Stepwise changes to a minibinder against a DUF493 domain protein

The target is a DUF493 domain-containing protein from Desulfuromonas sp.

Target sequence: MTDSAVPEIEFPCDYTFKAFGPGNAGDAFRLAVKEAVNRSANCPDDAIRVRLSSGGKYSCVSALTHLTSKEQLYTIYRNLKSIDGLVYLL

Starting binder sequence: SLEELVDLAVDLLEMVFPASGNLERAKREALRLAKKRGYSPELVERVFTKFGRLFGEDGKPRIPFSKDELKKFSESELRFLLFLAREIERRNQ

In silico complex, binder last:
Amino acid sequence: MTDSAVPEIEFPCDYTFKAFGPGNAGDAFRLAVKEAVNRSANCPDDAIRVRLSSGGKYSCVSALTHLTSKEQLYTIYRNLKSIDGLVYLL
Amino acid sequence: SLEELVDLAVDLLEMVFPASGNLERAKREALRLAKKRGYSPELVERVFTKFGRLFGEDGKPRIPFSKDELKKFSESELRFLLFLAREIERRNQ
């Protein structure tokens, strides 16, 4: 199943990508998310938030990204899905 | 493993259903999605009955979500709940 784009997104828009990865990898997962998003967008460090789970098992990286097209959205999802160590993509 | 899935679910569901969340609205969204996508509404009802046990009488989530309650889901039920949560989160962007 293609991960659904929300059918009523109007572009351009601000969209937050959220990805869960391992909590014990230091900064590596955040950097991987940043790289994956920035292949086709411009998401600076101050638009990226990291939250460690209460038990420390996962990190959730949120990347607020300005999107101009549906193709950009799908490209970023594909890039995020390719990250080694990805646990879950929201 | 179910244990790993439960650990993920605690964090993921908290992100989608913050303290301001509402169980009844989430269930309506899930039923609408089930009708549109052809998922079983009976499965949605069963999953949300179990999920409702993690909410208070005011319909607001008891954060952090209880791992003991989440362990009462089958693996397939929990994966379906996480799928629904993702779809709802994406619609709310």
């Amino acid at each position: 199943m293609t991960d659904s784009a929300v059918p009523e997104i109007e572009f351009p828009c601000d969209y937050t990508f959220k990805a869960f990865g391992p909590g014990n990898a230091g900064d590596a997962f955040r950097l991987a998310v940043k790289e994956a998003v920035n292949r086709s967008a411009n998401c600076p460090d101050d638009a990226i938030r990291v939250r460690l789970s209460s038990g420390g098992k996962y990190s959730c990286v949120s990347a607020l990204t300005h999107l101009t097209s549906k193709e950009q959205l799908y490209t970023i999802y594909r890039n995020l899905k390719s990250i080694d160590g990805l646990v879950y993509l929201l | 493993s179910l244990e790993e899935l439960v650990d993920l679910a605690v964090d993921l569901l908290e992100m989608v259903f913050p303290a301001s969340g509402n169980l009844e609205r989430a269930k309506r969204e899930a039923l609408r999605l089930a009708k549109k996508r052809g998922y079983s509404p009976e499965l949605v009802e069963r999953v949300f009955t179990k999920f409702g046990r993690l909410f208070g009488e005011d319909g607001k989530p008891r954060i952090p979500f209880s791992k003991d309650e989440l362990k009462k889901f089958s693996e397939s039920e929990l994966r379906f709940l996480l799928f629904l949560a993702r779809e709802i989160e994406r619609r709310n962007q």

All structures here are computed, and every shift in binding is a model's judgment of the predicted interface, not a measurement.

We begin with Q93L. The binder's C-terminal Gln93 rests against target Tyr15 and hydrogen-bonds to the backbone of target Thr16. With leucine there, predicted binding weakens sharply, and the model cannot place the binder reliably. A leucine side chain cannot hydrogen-bond, so the likely cost is a polar anchor on this strand. The starting design remains our baseline.

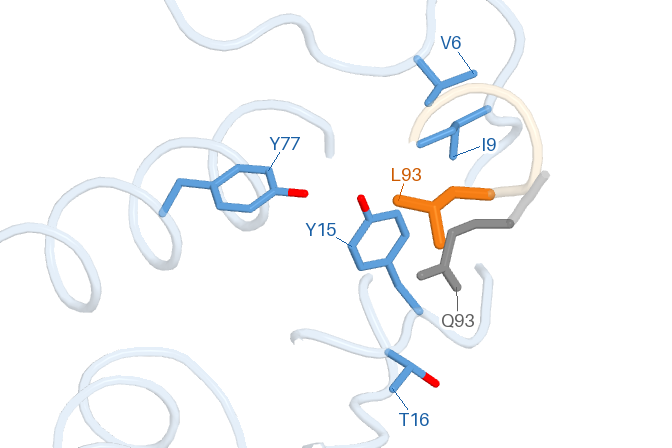
Q93L laid onto the baseline pose near target Tyr15 and Thr16, with the old side chain gray, the new one orange and target residues blue. Throughout, dashed lines are the polar contacts of just the one model drawn; the text counts only contacts that most of the models share.

Next comes R90Y/R91A, in the binder's fifth helix. Arg90 lies against target Tyr77 and Leu90, hydrogen-bonding to the former and to the backbone of the latter; Arg91 has no consistent partner. In a word, the prediction is worse. The binder shifts, and its Tyr90 only grazes target Tyr15. I suspect the loss of arginine's reach and hydrogen-bond donors, though the two changes are not separated. We keep neither.

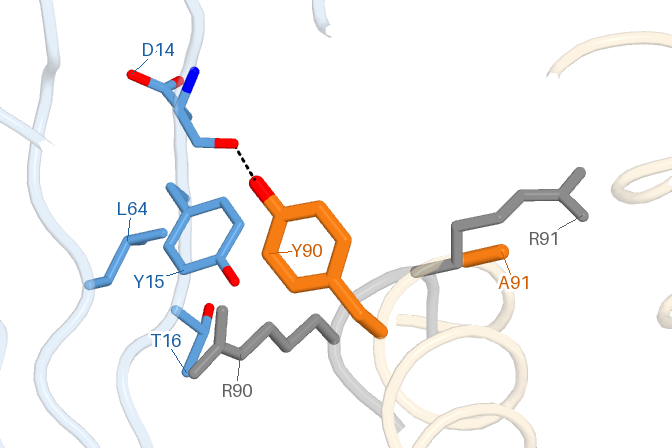
R90Y/R91A, with the old binder laid onto the new pose, near target Asp14, Tyr15, Thr16 and Leu64.

E4D/D11A alters the binder's first helix. Glu4 makes a backbone hydrogen bond to target Tyr58, while Asp11 contacts target Phe20 and hydrogen-bonds to target Ser53. This pair is predicted to strengthen binding and becomes the baseline. Asp4 keeps its hydrogen bond and adds a salt bridge to target Lys57, Ala11 still meets Phe20, and binder Glu14 and Arg86 gain hydrogen bonds to target Ser54 and Tyr88, respectively. Either the new charge pair or the removal of a carboxylate from an aromatic surface could be responsible.

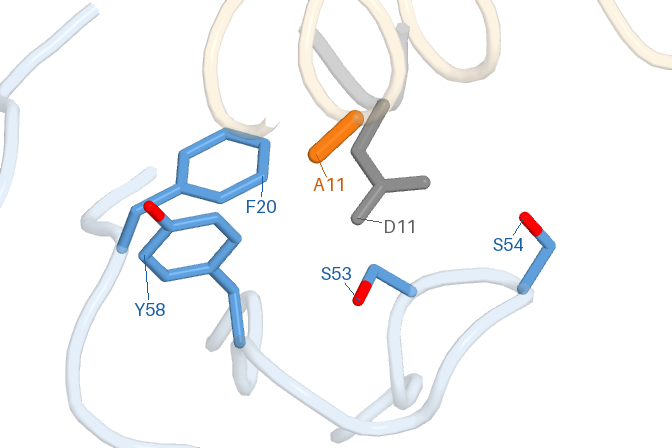
D11A beside target Phe20, Ser53, Ser54 and Tyr58.

D7N removes the charge from binder Asp7, which lies against target Lys57 and forms a salt bridge with it. The model estimates that binding diminishes, so Asp7 stays. Asn7 finds no lasting contact, the binder moves, and its Asp4 loses Lys57 too. Since asparagine is nearly the same shape, the charge probably helps hold this helix in register.

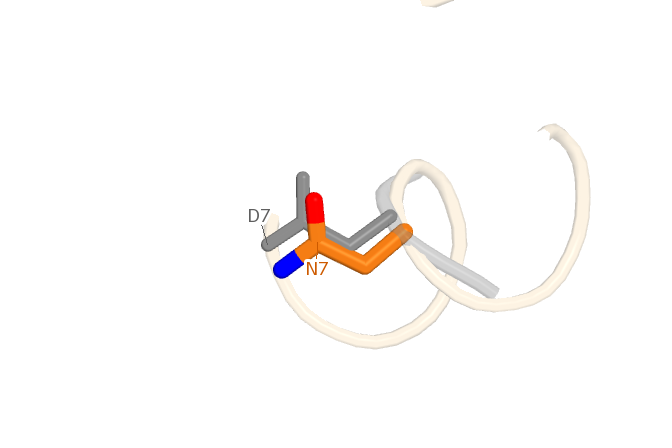
D7N, with the old binder laid onto the new pose and no target residue near enough to draw.

In L8M/F83I, binder Leu8 starts out nestled against target Tyr58, Val87 and Tyr88, and binder Phe83 just brushes Tyr88. This variant is expected to associate far less readily than the baseline and is dropped. Met8 keeps all three partners, but Ile83 has none, and binder Arg86 loses its hold on target Tyr88 and the Leu89 backbone. Perhaps the phenyl ring supports that part of the fifth helix, but this step alone cannot assign blame.

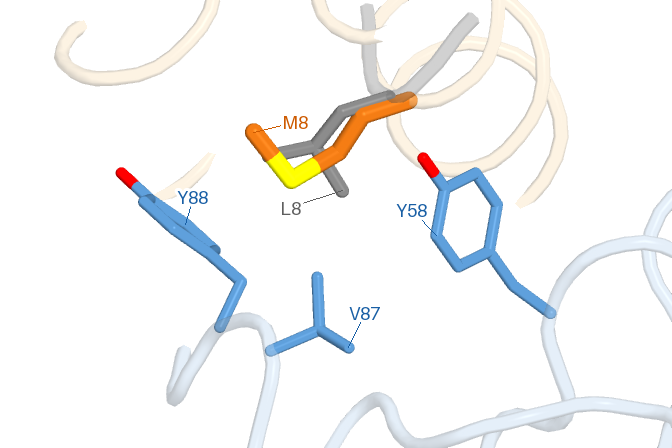
L8M beside target Tyr58, Val87 and Tyr88.

E14M replaces the binder glutamate that hydrogen-bonds to target Ser54. Predicted affinity holds steady, and the baseline stands. Met14 makes no regular contact, which suggests that this bond to a loop serine is worth little, as is common where water can compete.

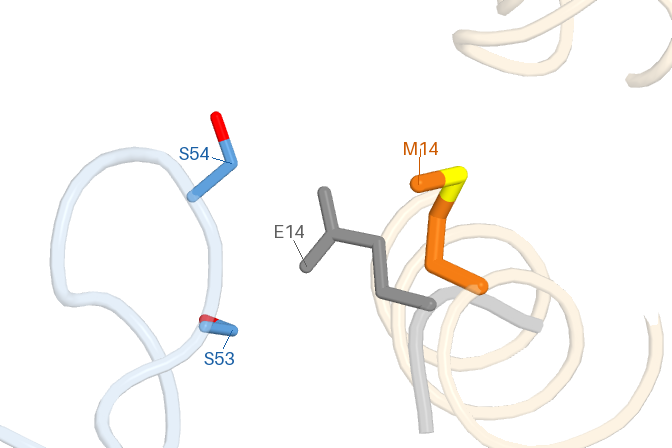
E14M beside target Ser53 and Ser54.

M15R/Y39W changes binder Met15, which lies against target Lys18 and Cys60, and binder Tyr39, a loop residue now without a regular partner. If both go in, modelled binding weakens greatly, so we discard them. There is no dependable pose to inspect. Arginine would bring a positive charge close to Lys18, a plausible source of repulsion, although the bulky tryptophan might also disturb the binder.

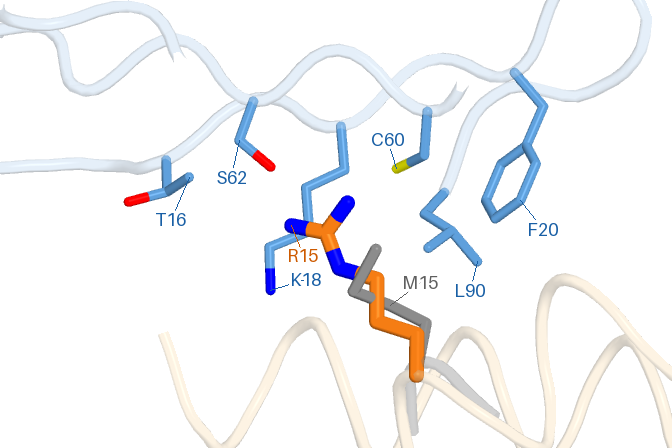
M15R laid onto the baseline pose, near target Lys18, Phe20, Cys60 and Leu90.

D4E restores the original residue at binder position 4, where aspartate pairs with target Lys57 and bonds through its backbone to target Tyr58. I would sum up the prediction as neutral, and Asp4 stays. Glu4 only skims those two residues, so this salt bridge seems dispensable. The variant is also simply the starting design plus D11A, which points to the alanine as the main source of the earlier gain.

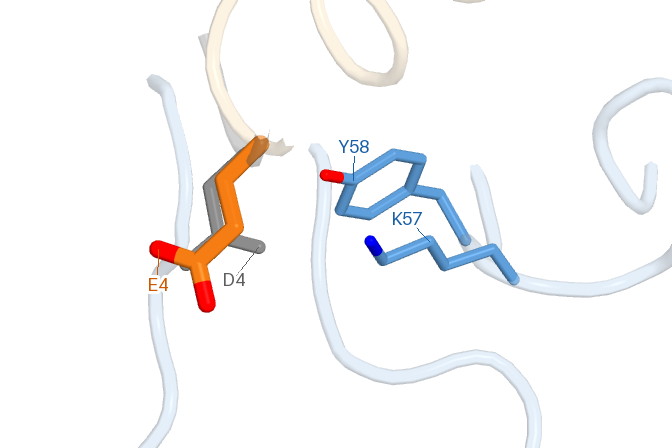
D4E beside target Lys57 and Tyr58.

L12V shortens binder Leu12, which sits in a hydrophobic patch formed by target Phe20, Tyr88 and Leu90. The computation predicts much stronger binding, and this becomes the baseline. Val12 meets the same three residues, so the contacts do not explain the gain. My guess is that the smaller side chain lets the helix seat more comfortably.

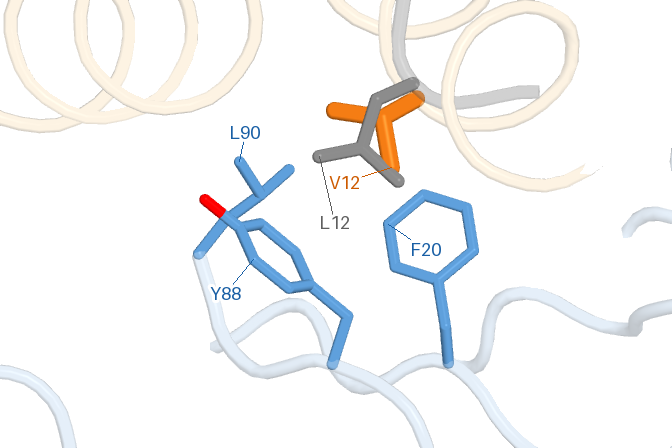
L12V beside target Phe20, Tyr88 and Leu90.

A85N puts a larger, polar residue in the binder's fifth helix, where Ala85 lightly contacts target Leu90. By the model's estimate, binding falls, and we keep the alanine. Asn85 has no stable partner, and binder Leu82 and Arg86 lose their hydrogen bonds to target Tyr88. Those bonds also vanish harmlessly with D4E, so asparagine's poor helix propensity may be the better explanation.

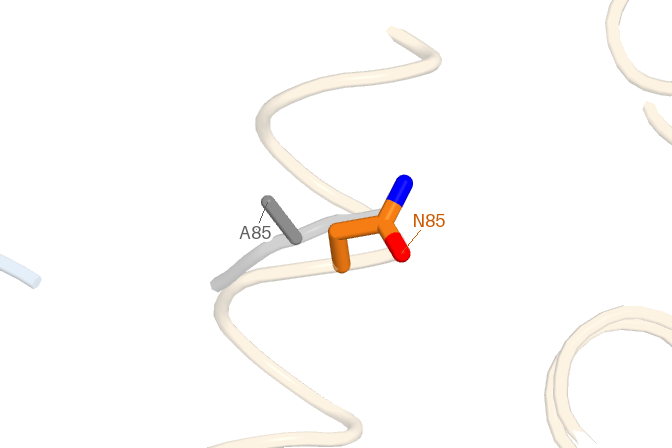
A85N, with no target residue near enough to draw.

P18S changes a binder loop proline that has no persistent contact with the target. The variant is predicted to associate about as readily as the baseline and is not adopted. Ser18 merely brushes target Arg51, as one might expect of a peripheral position.

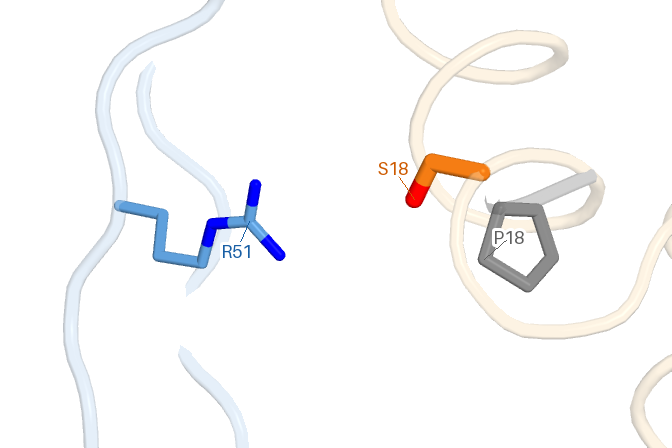
P18S beside target Arg51.

With M15Q/A19E we return to binder Met15, now against target Phe20, Arg51 and Cys60, and also change Ala19, a binder loop residue with no regular partner. Computed affinity stays level, leaving the baseline as it is. Gln15 retains Phe20 and Cys60 and hydrogen-bonds to target Lys18, while Glu19 remains unengaged. Position 15 apparently accepts a neutral polar side chain of methionine's size, consistent with charge or bulk being the trouble with arginine.

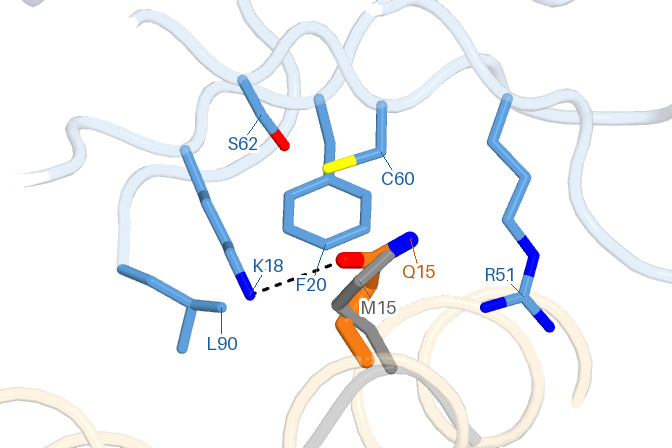
M15Q near target Lys18, Phe20, Arg51 and Cys60.

E87V replaces binder Glu87, which hydrogen-bonds to target Ser4. If valine is introduced, predicted binding stays about the same, and we retain the glutamate. Val87 makes only glancing contact with target Ala5. The target's N-terminal tail may be too mobile for this hydrogen bond to count for much.

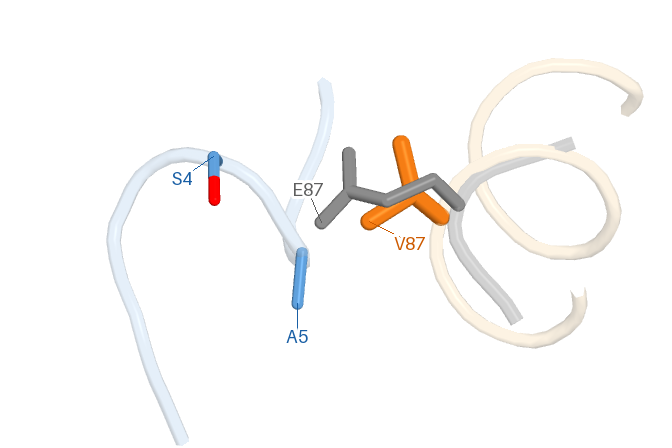
E87V beside target Ser4 and Ala5.

D4Q/V12I changes binder Asp4, paired with target Lys57, and binder Val12, set against target Phe20, Tyr88 and Leu90. The model's verdict is worse, so neither is kept. Gln4 loses the salt bridge and only grazes target Tyr58, while Ile12 keeps Phe20 and Tyr88 but loses Leu90. Given the results with D4E and L12V, I lean toward extra bulk at position 12 as the cause, but the lost charge may contribute.

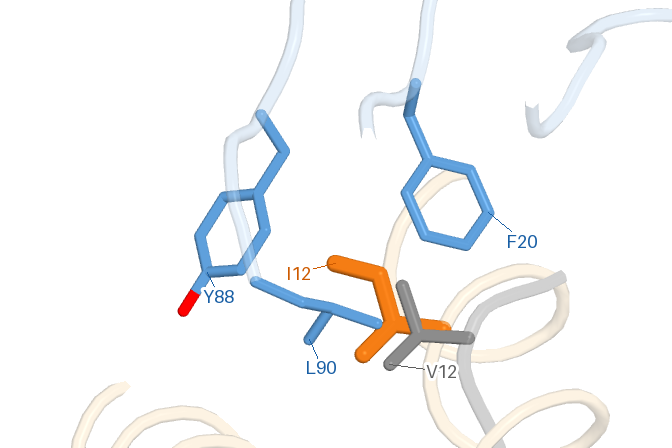
V12I beside target Phe20, Tyr88 and Leu90.

Now L8M is tried alone, with binder Leu8 still against target Tyr58, Val87 and Tyr88. It is predicted to leave binding essentially unchanged, and leucine stays. Met8 reaches the same partners, so either flexible hydrophobic residue seems to serve. That casts suspicion on F83I in the earlier pair, though the baseline has since acquired Val12.

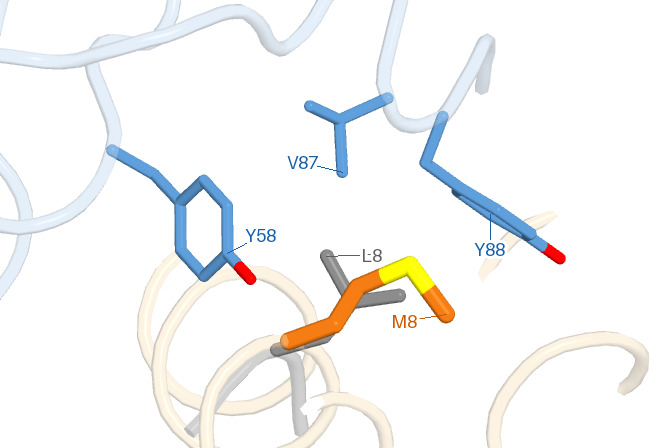
L8M on the Val12 baseline, beside target Tyr58, Val87 and Tyr88.

R86Y replaces binder Arg86, which lies along target Ser4, Tyr88 and Leu90 and hydrogen-bonds to Tyr88 and the backbone of target Leu89. The model estimates weaker binding, and the change is set aside. Of those partners, Tyr86 keeps only Leu90. A rigid ring probably cannot match arginine's combination of a long packing surface and hydrogen-bond donors at the tip.

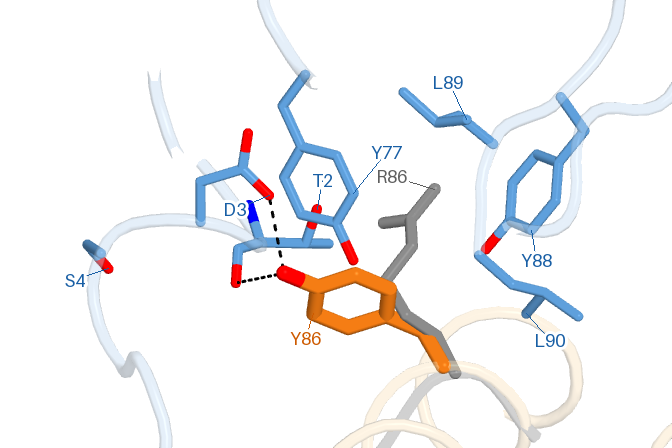
R86Y near target Ser4, Tyr77, Tyr88, Leu89 and Leu90.

The best design overall carries E4D/D11A/L12V. It has a confidently modelled interface and is predicted to bind far better than the starting design.

Final binder sequence: SLEDLVDLAVAVLEMVFPASGNLERAKREALRLAKKRGYSPELVERVFTKFGRLFGEDGKPRIPFSKDELKKFSESELRFLLFLAREIERRNQ

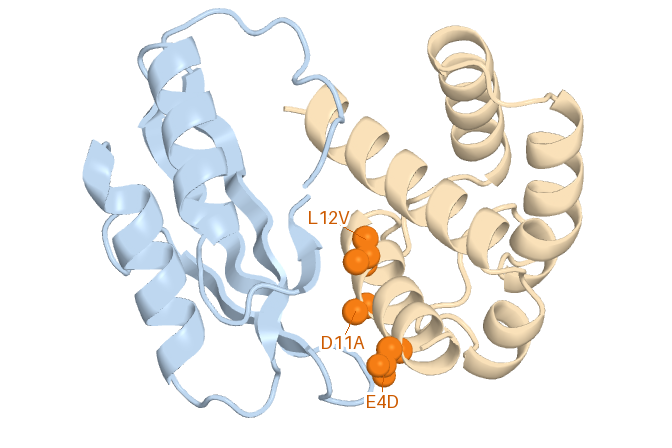
The whole final complex, with the target pale blue, the binder pale orange and the side chains that differ from the start as orange spheres.

For this target, the predictions favor a first helix that lays modest hydrophobic side chains against the target's Phe20, Tyr58, Val87, Tyr88 and Leu90. That means leucine or methionine at binder position 8, alanine at 11 and, above all, valine at 12. Position 7 wants a negative charge facing target Lys57, and position 15 accepts methionine or glutamine.

From the fifth helix onward, they favor long hydrogen-bond donors: binder Arg86 and Arg90 for the target's C-terminal residues and Tyr77, and binder Gln93 for the target's Thr16 backbone. Binder Ala85 and probably Phe83 are best preserved, while positions 14, 18, 19 and 87 look tolerant. The things to avoid are neutralizing Asp7, enlarging Val12, trading those donors for aromatic or aliphatic residues and, more tentatively, placing a positive charge beside target Lys18.